The target is a tail assembly chaperone.

Target sequence: MSAPHTEVEVRAQLALVSSLLAMPYYGWTDISTVRSDLRARKRELKRRLAEVERNNQREKESTAMEDPNGSDEAPKAVMADASNPADLLAAAAEAEKAAAAFRKQAAEIARAAEEARRPKMPTVHTGVSVVVTFRRYTSGREYNYAAIGWRTGTSVRWAVTGTETRRFNWAGLLDFIGEANWHTLAEVTQTRTVLASGGEPPVAEVMGRYGKVLRTERPSSPFVGGAQYGGEVRPGPYSEFEF

Starting minibinder: STVEWLLEKLRKGGMKNPINKLEFLYELLNLPELTEKERRRIEEEIARLMRETGVEDVDEFFGR

In silico complex, binder last:
């Protein structure tokens, strides 16, 4: 493992590793080993930074000790104005504790407010997929996406156009969309058949166990506005979404 | 460097899905801590993954 040579290099490497660990990773389920290695590298770089800082301090102290009174600009002890330094330090510790408690409370309130603003996942029944659409705005461009969700056991998985090999849970999908873009999220609730009308409308089959057809249904009439055969898409058998 | 170390980890199977790897590296380019040499190295790996996966335009593919 190559070691950085200077404090500047160590700080730059540590900043990069910290930024890498802070990147959103939802949907990259196969990154866990890399993240573990990044955490280990962060610890290594922190250890090296402390070593470099200690060496720099010893060099300063060594240089100052070579001067007969290198600390004679040592200044007035501001604490000389206080009758009990330990009491001041204790008061400072209590203030820091109170500040930390306030920061914790503020974070909890902010988290609760964020949770209240989050779009709720559409209901996804076993054997039925749900399609949503959204847009992402980046660098002045708008990109259109669709995502399909299906139930796997007790959870729902989402795949997004352009990244079909990634799988998201709802929280990960929302992080991919981005909070600024959540307002563009829409559920597809109606479809229209685009096949040529020259073919007969399909007959809906009511399937029994083991693929046995129990009866057939034909809608008695199409309705304007999504009541047509193709306007209301019935879920197919559960084959694709049963893993 | 950290970038060379990271690219080695990814090559040794740190991420198995090449599309996820491509997106990860593409997002990595947004980090301001990258030097020009590091950025170029990442772009080289992105180009390699683009050939491997058939992605022609990462900006279009990932919606940037």
């Amino acid at each position: 493992m190559s070691a950085p040579h200077t404090e500047v290099e160590v700080r730059a490497q540590l900043a990069l590793v910290s930024s890498l660990l802070a990147m959103p990773y939802y949907g990259w389920t196969d990154i866990s080993t890399v993240r573990s290695d990044l955490r280990a590298r962060k610890r290594e770089l922190k250890r090296r930074l402390a070593e470099v800082e200690r060496n720099n301090q010893r060099e300063k102290e060594s240089t100052a000790m070579e001067d007969p009174n290198g600390s004679d600009e040592a200044p007035k002890a501001v604490m000389a104005d206080a009758s009990n330094p330990a009491d001041l330090l204790a008061a400072a510790a209590e203030a820091e504790k109170a500040a930390a408690a306030f920061r914790k409370q503020a974070a909890e309130i902010a988290r609760a407010a964020e949770e209240a603003r989050r779009p709720k996942m559409p209901t996804v029944h076993t054997g039925v997929s749900v399609v949503v659409t959204f847009r992402r705005y980046t660098s002045g461009r708008e990109y259109n996406y669709a995502a399909i969700g299906w139930r796997t056991g007790t959870s729902v998985r989402w795949a997004v156009t352009g990244t079909e090999t990634r799988r998201f849970n709802w929280a990960g999908l929302l992080d991919f969309i981005g909070e600024a873009n959540w307002h563009t999220l829409a559920e597809v609730t109606q479809t229209r058949t685009v096949l040529a009308s020259g073919g007969e409308p399909p007959v809906a089959e009511v399937m029994g166990r083991y693929g046995k057809v129990l009866r057939t249904e034909r809608p008695s009439s199409p309705f304007v506005g999504g009541a047509q055969y193709g306007g209301e898409v019935r879920p197919g058998p559960y084959s694709e979404f049963e893993f | 460097s950290t970038v060379e170390w990271l690219l080695e980890k990814l090559r040794k199977g740190g991420m198995k899905n090449p599309i996820n790897k491509l997106e990860f590296l593409y997002e990595l380019l947004n980090l301001p801590e990258l030097t020009e040499k590091e950025r170029r190295r990442i772009e080289e790996e992105i180009a390699r993954l683009m050939r491997e996966t058939g992605v022609e335009d990462v900006d279009e593919f990932f919606g940037r």

All structures and binding effects here come from computation, not measurement.

The binder's E23, in helix 2, lies against target W28, hydrogen-bonds to it and forms a salt bridge with target R166. Would the E23H candidate be preferred over the starting design for engaging the target?

Prediction: Yes, it is expected to bind better, and E23H is carried forward. H23 gives up the salt bridge, keeps both interactions with W28 and also meets target Y26. The pose shifts, bringing binder Y26 and N30 into hydrogen bonds with target N169. A ring may suit this aromatic loop better than a carboxylate does.

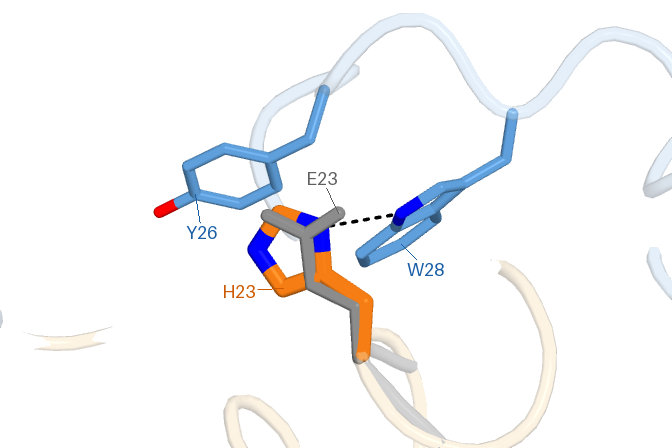
E23H near target Y26 and W28, with the old binder laid onto the new pose (old side chain gray, new one orange, target residues blue). Here and below, any dashes link polar atoms that lie close in one sampled model; the discussion ignores those that don't recur across predictions.

In helix 3, binder E38 only grazes target L16. Does E38R lose or gain affinity relative to the best design so far?

Prediction: It loses a great deal of computed affinity and is dropped. The candidate cannot be placed reliably on the target, and so faint an original contact does not explain the loss.

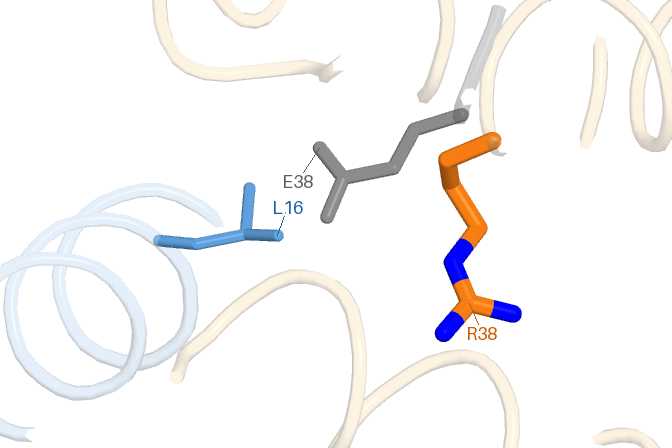
E38R near target L16, laid onto the earlier pose.

Binder E27 rests against target Y26 and W28, while binder F61, in helix 4, has no lasting contact. Would E27M with F61Y be a step backward?

Prediction: No, a step forward in modelled binding, and both mutations stay. M27 keeps the aromatic neighbors and reaches target A171; Y61 still has no stable partner. Binder G63 gains a backbone hydrogen bond to target R118, while binder D59 stops packing against target V156. Methionine plausibly suits this nonpolar patch better than glutamate, though neither mutation is tested alone.

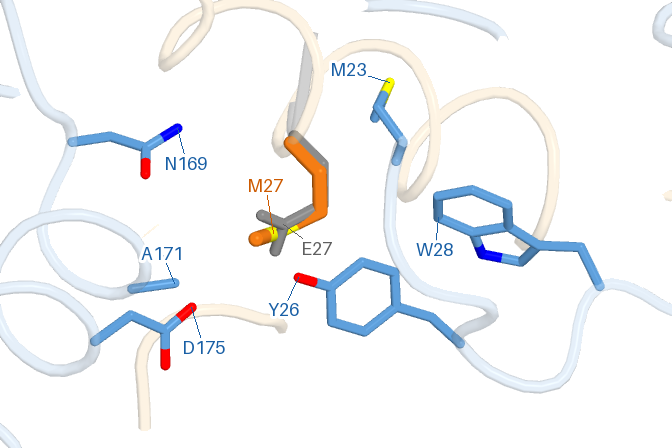
E27M among target Y26, W28 and A171.

Binder N20, in helix 2, touches target W28 and D30 and hydrogen-bonds to the latter; binder E56 lies in a loop without a regular target partner. Do N20H and E56K make this a better binder?

Prediction: No, a worse one as computed, so neither is kept. H20 retains the hydrogen bond but not the packing. Binder F24 picks up target Y25, but target W28 loses its hydrogen bond to binder H23 and its contact with binder M27. The larger ring may unsettle this loop, although E56K could contribute.

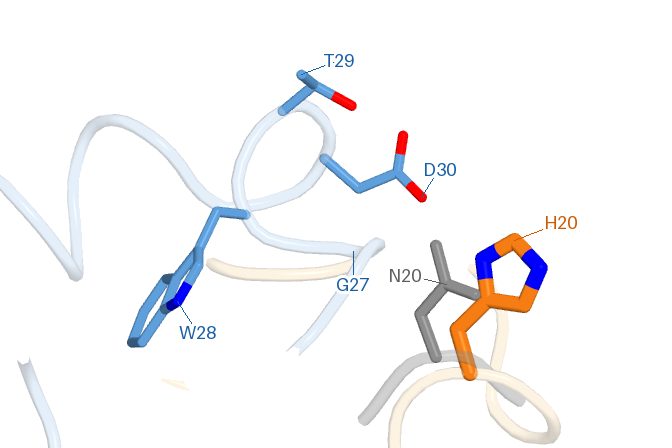
N20H beside target W28 and D30.

In helix 1, binder W5 leans on target D37, L38 and R41. Would the W5Y candidate be preferred over the best design so far?

Prediction: No; neither is expected to bind better, and the design is unchanged. Y5 loses L38, keeps the other two and hydrogen-bonds to the D37 backbone. Binder T2 loses a hydrogen bond to target Q13, and binder K9 its salt bridge to D37. The gain and losses may cancel.

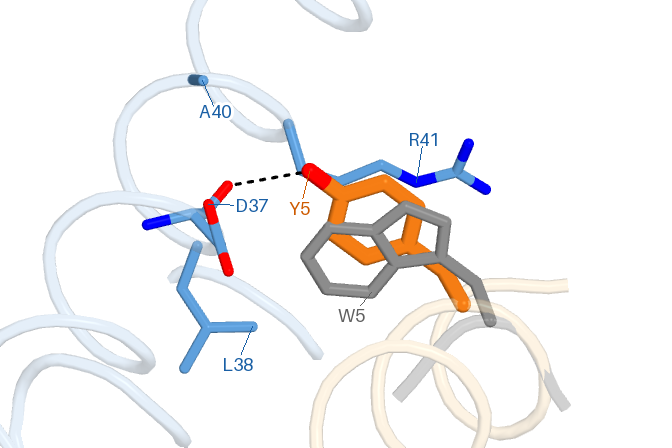
W5Y against target D37, L38 and R41.

Binder K9, in helix 1, touches target D37 and forms a salt bridge with it, while binder E56 has no consistent contact. Does K9R with E56K lose or gain affinity?

Prediction: It loses modelled affinity and is set aside. R9 makes the same interactions and K56 gains none, so the contacts offer no explanation. E56K has now appeared in two losing candidates, which raises suspicion without isolating its effect.

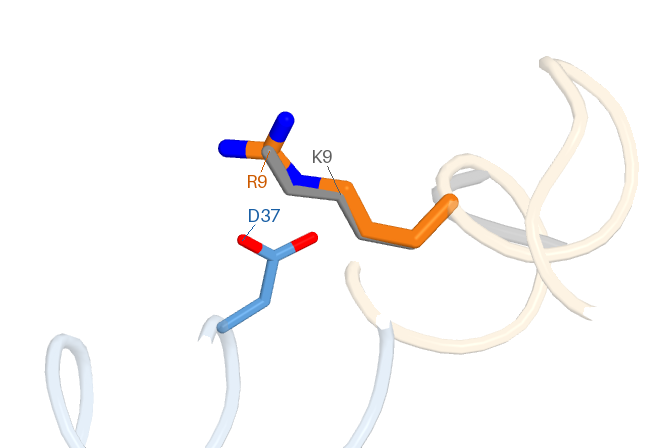
K9R next to target D37.

Binder R39, in helix 3, contacts target R167. Binder D59, in helix 4, sits against target M121 and S155 and hydrogen-bonds to the backbone of target V156. Would R39Y with D59W be a step backward?

Prediction: Yes, predicted binding worsens sharply, and both are discarded. No dependable pose emerges. Tryptophan may be too bulky beside this target strand, and it cannot accept a hydrogen bond as aspartate does, but R39Y could also be responsible.

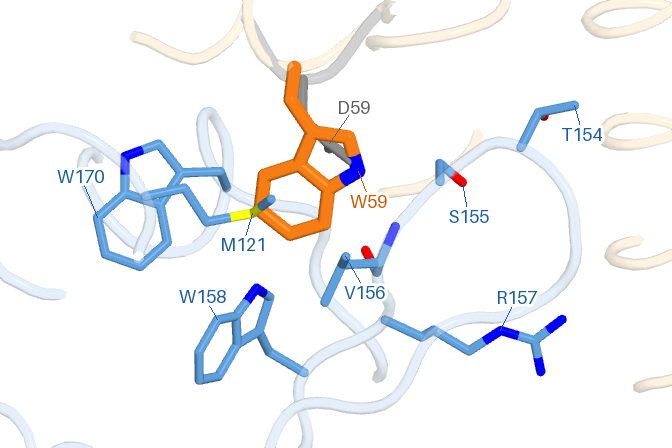
D59W near target M121, S155 and V156, laid onto the earlier pose.

Binder I19, in helix 2, makes no sustained contact with the target. Does I19L make this a better binder?

Prediction: No, computed binding is about the same, and I19 stays. Leucine finds no partner either, so exchanging these similar side chains probably matters little to the interface.

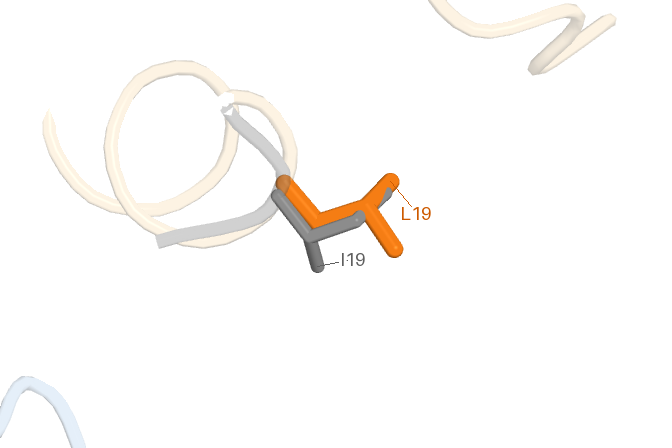
I19L, with no target residue close enough to draw.

Binder W5 touches target D37, L38 and R41, and binder L28, in helix 2, touches target L20. Would a candidate combining W5Y and L28A be preferred over the best design so far?

Prediction: Yes, it is expected to bind better, and both mutations are adopted. Y5 again trades L38 for a hydrogen bond to the D37 backbone, and binder K9 loses its salt bridge. A28 meets target M23, while binder L10 and M15 both reach target V34. Since W5Y alone changes little, L28A appears to make the difference, alone or together with Y5. A smaller side chain may let the binder settle closer to the target helices.

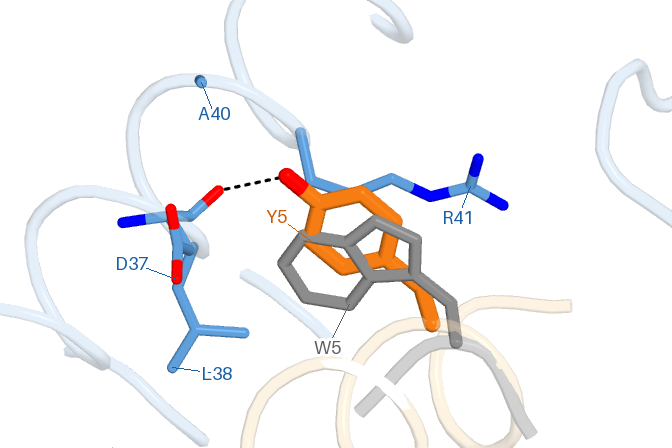
W5Y alongside target D37, L38 and R41.

Binder T2, at the start of helix 1, hydrogen-bonds to target Q13 and R41 and nestles against target L16 and V17. Does T2I lose or gain affinity?

Prediction: Neither gain nor loss is expected, so T2 remains. I2 touches the same residues without the hydrogen bonds, and binder M15 loses target V34. Added nonpolar contact may roughly repay what is lost.

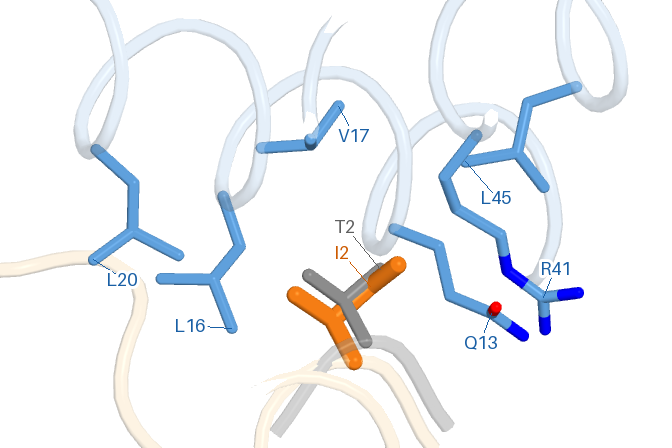
T2I among target Q13, L16, V17 and R41.

In helix 3, binder E43 forms a salt bridge with R157 on a target strand. Would E43A be a step backward for this binder?

Prediction: Yes, modelled binding worsens, and E43 is retained. The pose shifts: A43 meets target F102, and binder Y26 and L29 find contacts around target F102 and R103. Binder Y26 also leaves target N169 and A171. The charge pair probably helps hold the binder in position.

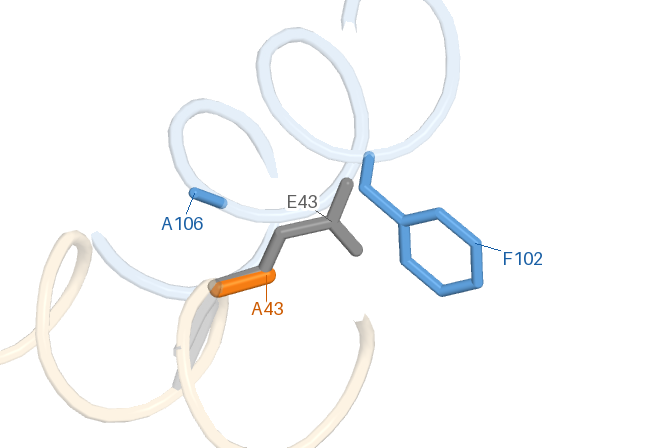
E43A near target F102 and A106, with the old binder laid onto the new pose.

In the binder's loops, M15 touches target W28, D30, I31 and V34, and P32 touches target R166. Do M15L and P32Q make this a better binder?

Prediction: No, it is expected to be a worse one, and both are dropped. L15 loses W28, while Q32 keeps R166. Binder F24 gains target L20, but binder N20 and Y26 lose packing against target D30 and A171, respectively. Methionine's reach or proline's rigidity may matter; this candidate cannot separate them.

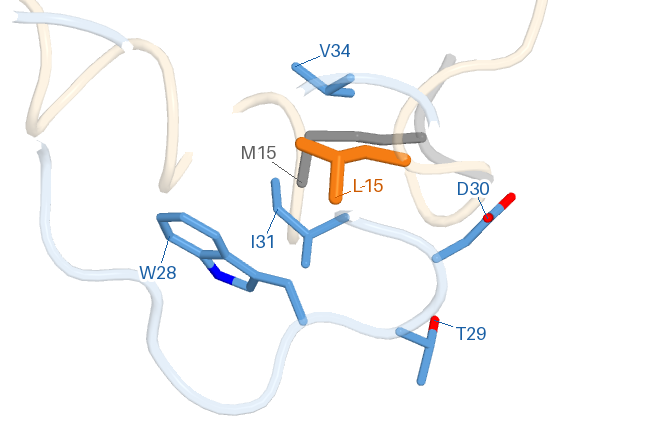
M15L beside target W28, D30, I31 and V34.

At the end of helix 2, binder N30 hydrogen-bonds to target N169 and touches target G172. Next to it, binder L31 lies against target L16, S19, L20 and M23. Would N30K with L31K be preferred over the best design so far?

Prediction: No, the existing design is expected to bind better and stays. K30 holds no stable contact, while K31 hydrogen-bonds to S19 but leaves both target leucines. The pose shifts, separating binder L6 from target L20 and binder Y26 from N169. Lysine may be a poor replacement for the compact amide, the hydrophobic leucine or both.

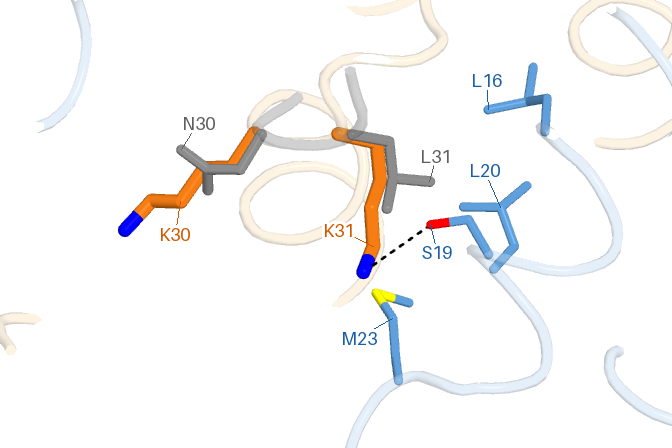
L31K and N30K with target L16, S19, L20 and M23, the old binder laid onto the new pose.

Binder T2 hydrogen-bonds to target Q13 and R41 and touches target L16 and V17, while binder A28 rests on target M23. Does T2V with A28L lose or gain affinity?

Prediction: It suffers a large loss of computed affinity and is rejected. V2 touches target L20 and R41 without hydrogen bonds, and L28 still meets M23. The pose shifts, taking binder K9 and L10 to target W28 and binder Y5 away from R41. Because T2I is tolerated, renewed bulk at position 28 is a plausible cause, although valine's share is unknown.

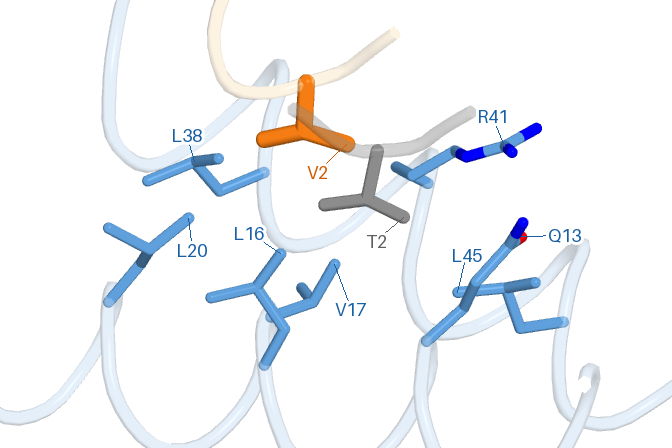
T2V near target Q13, L20 and R41.

Binder N20 touches target W28 and D30 and hydrogen-bonds to D30, while binder A28 contacts target M23. Would N20D with A28M be a step backward?

Prediction: Yes, predicted binding worsens, and neither is kept. D20 holds only W28, binder M15 and N17 also lose their interactions with D30, and M28 meets target L20 instead of M23. Repulsion between the aspartates is a likely factor, and bulk at position 28 may add to it.

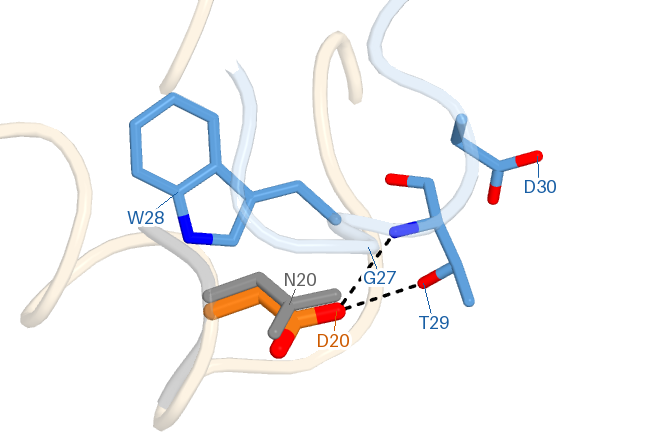
N20D beside target W28 and D30.

The best design overall carries W5Y, E23H, E27M, L28A and F61Y. It is predicted to bind far better than the starting design, with a confidently modelled interface.

Final sequence: STVEYLLEKLRKGGMKNPINKLHFLYMALNLPELTEKERRRIEEEIARLMRETGVEDVDEYFGR

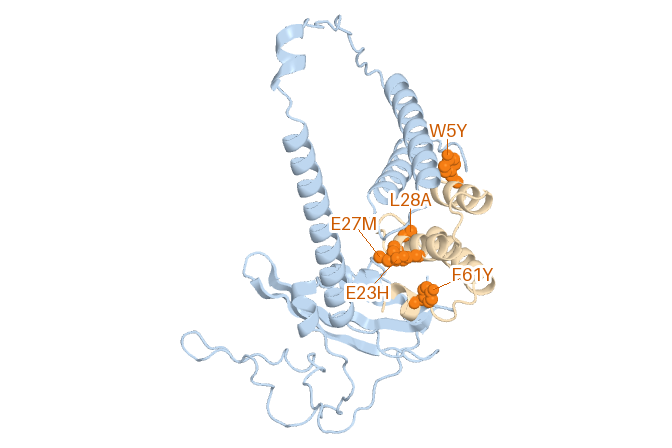
The final complex, with the target pale blue, the binder pale orange and side chains that differ from the start as orange spheres.

The predictions favor a binder that covers the target's Y26 and W28 loop with rings and nonpolar side chains: histidine at binder position 23, supported in the final model by M15, F24 and M27. Against the target helices, they favor a small residue at binder position 28, with hydrophobic L31 nearby. Position 5 accepts tryptophan or tyrosine, and position 2 threonine or isoleucine.

Around this core, the favored design keeps its polar anchors: binder N20 to target D30, binder N30 to target N169, binder E43 to target R157 and binder D59 to the target V156 backbone. Of these, only E43 is tested alone. The predictions argue against removing that charge or placing arginine at position 38. Less certainly, because the mutations come in pairs, they discourage bulk at 28 or 59, histidine or aspartate at 20, and lysine at 30, 31 or 56.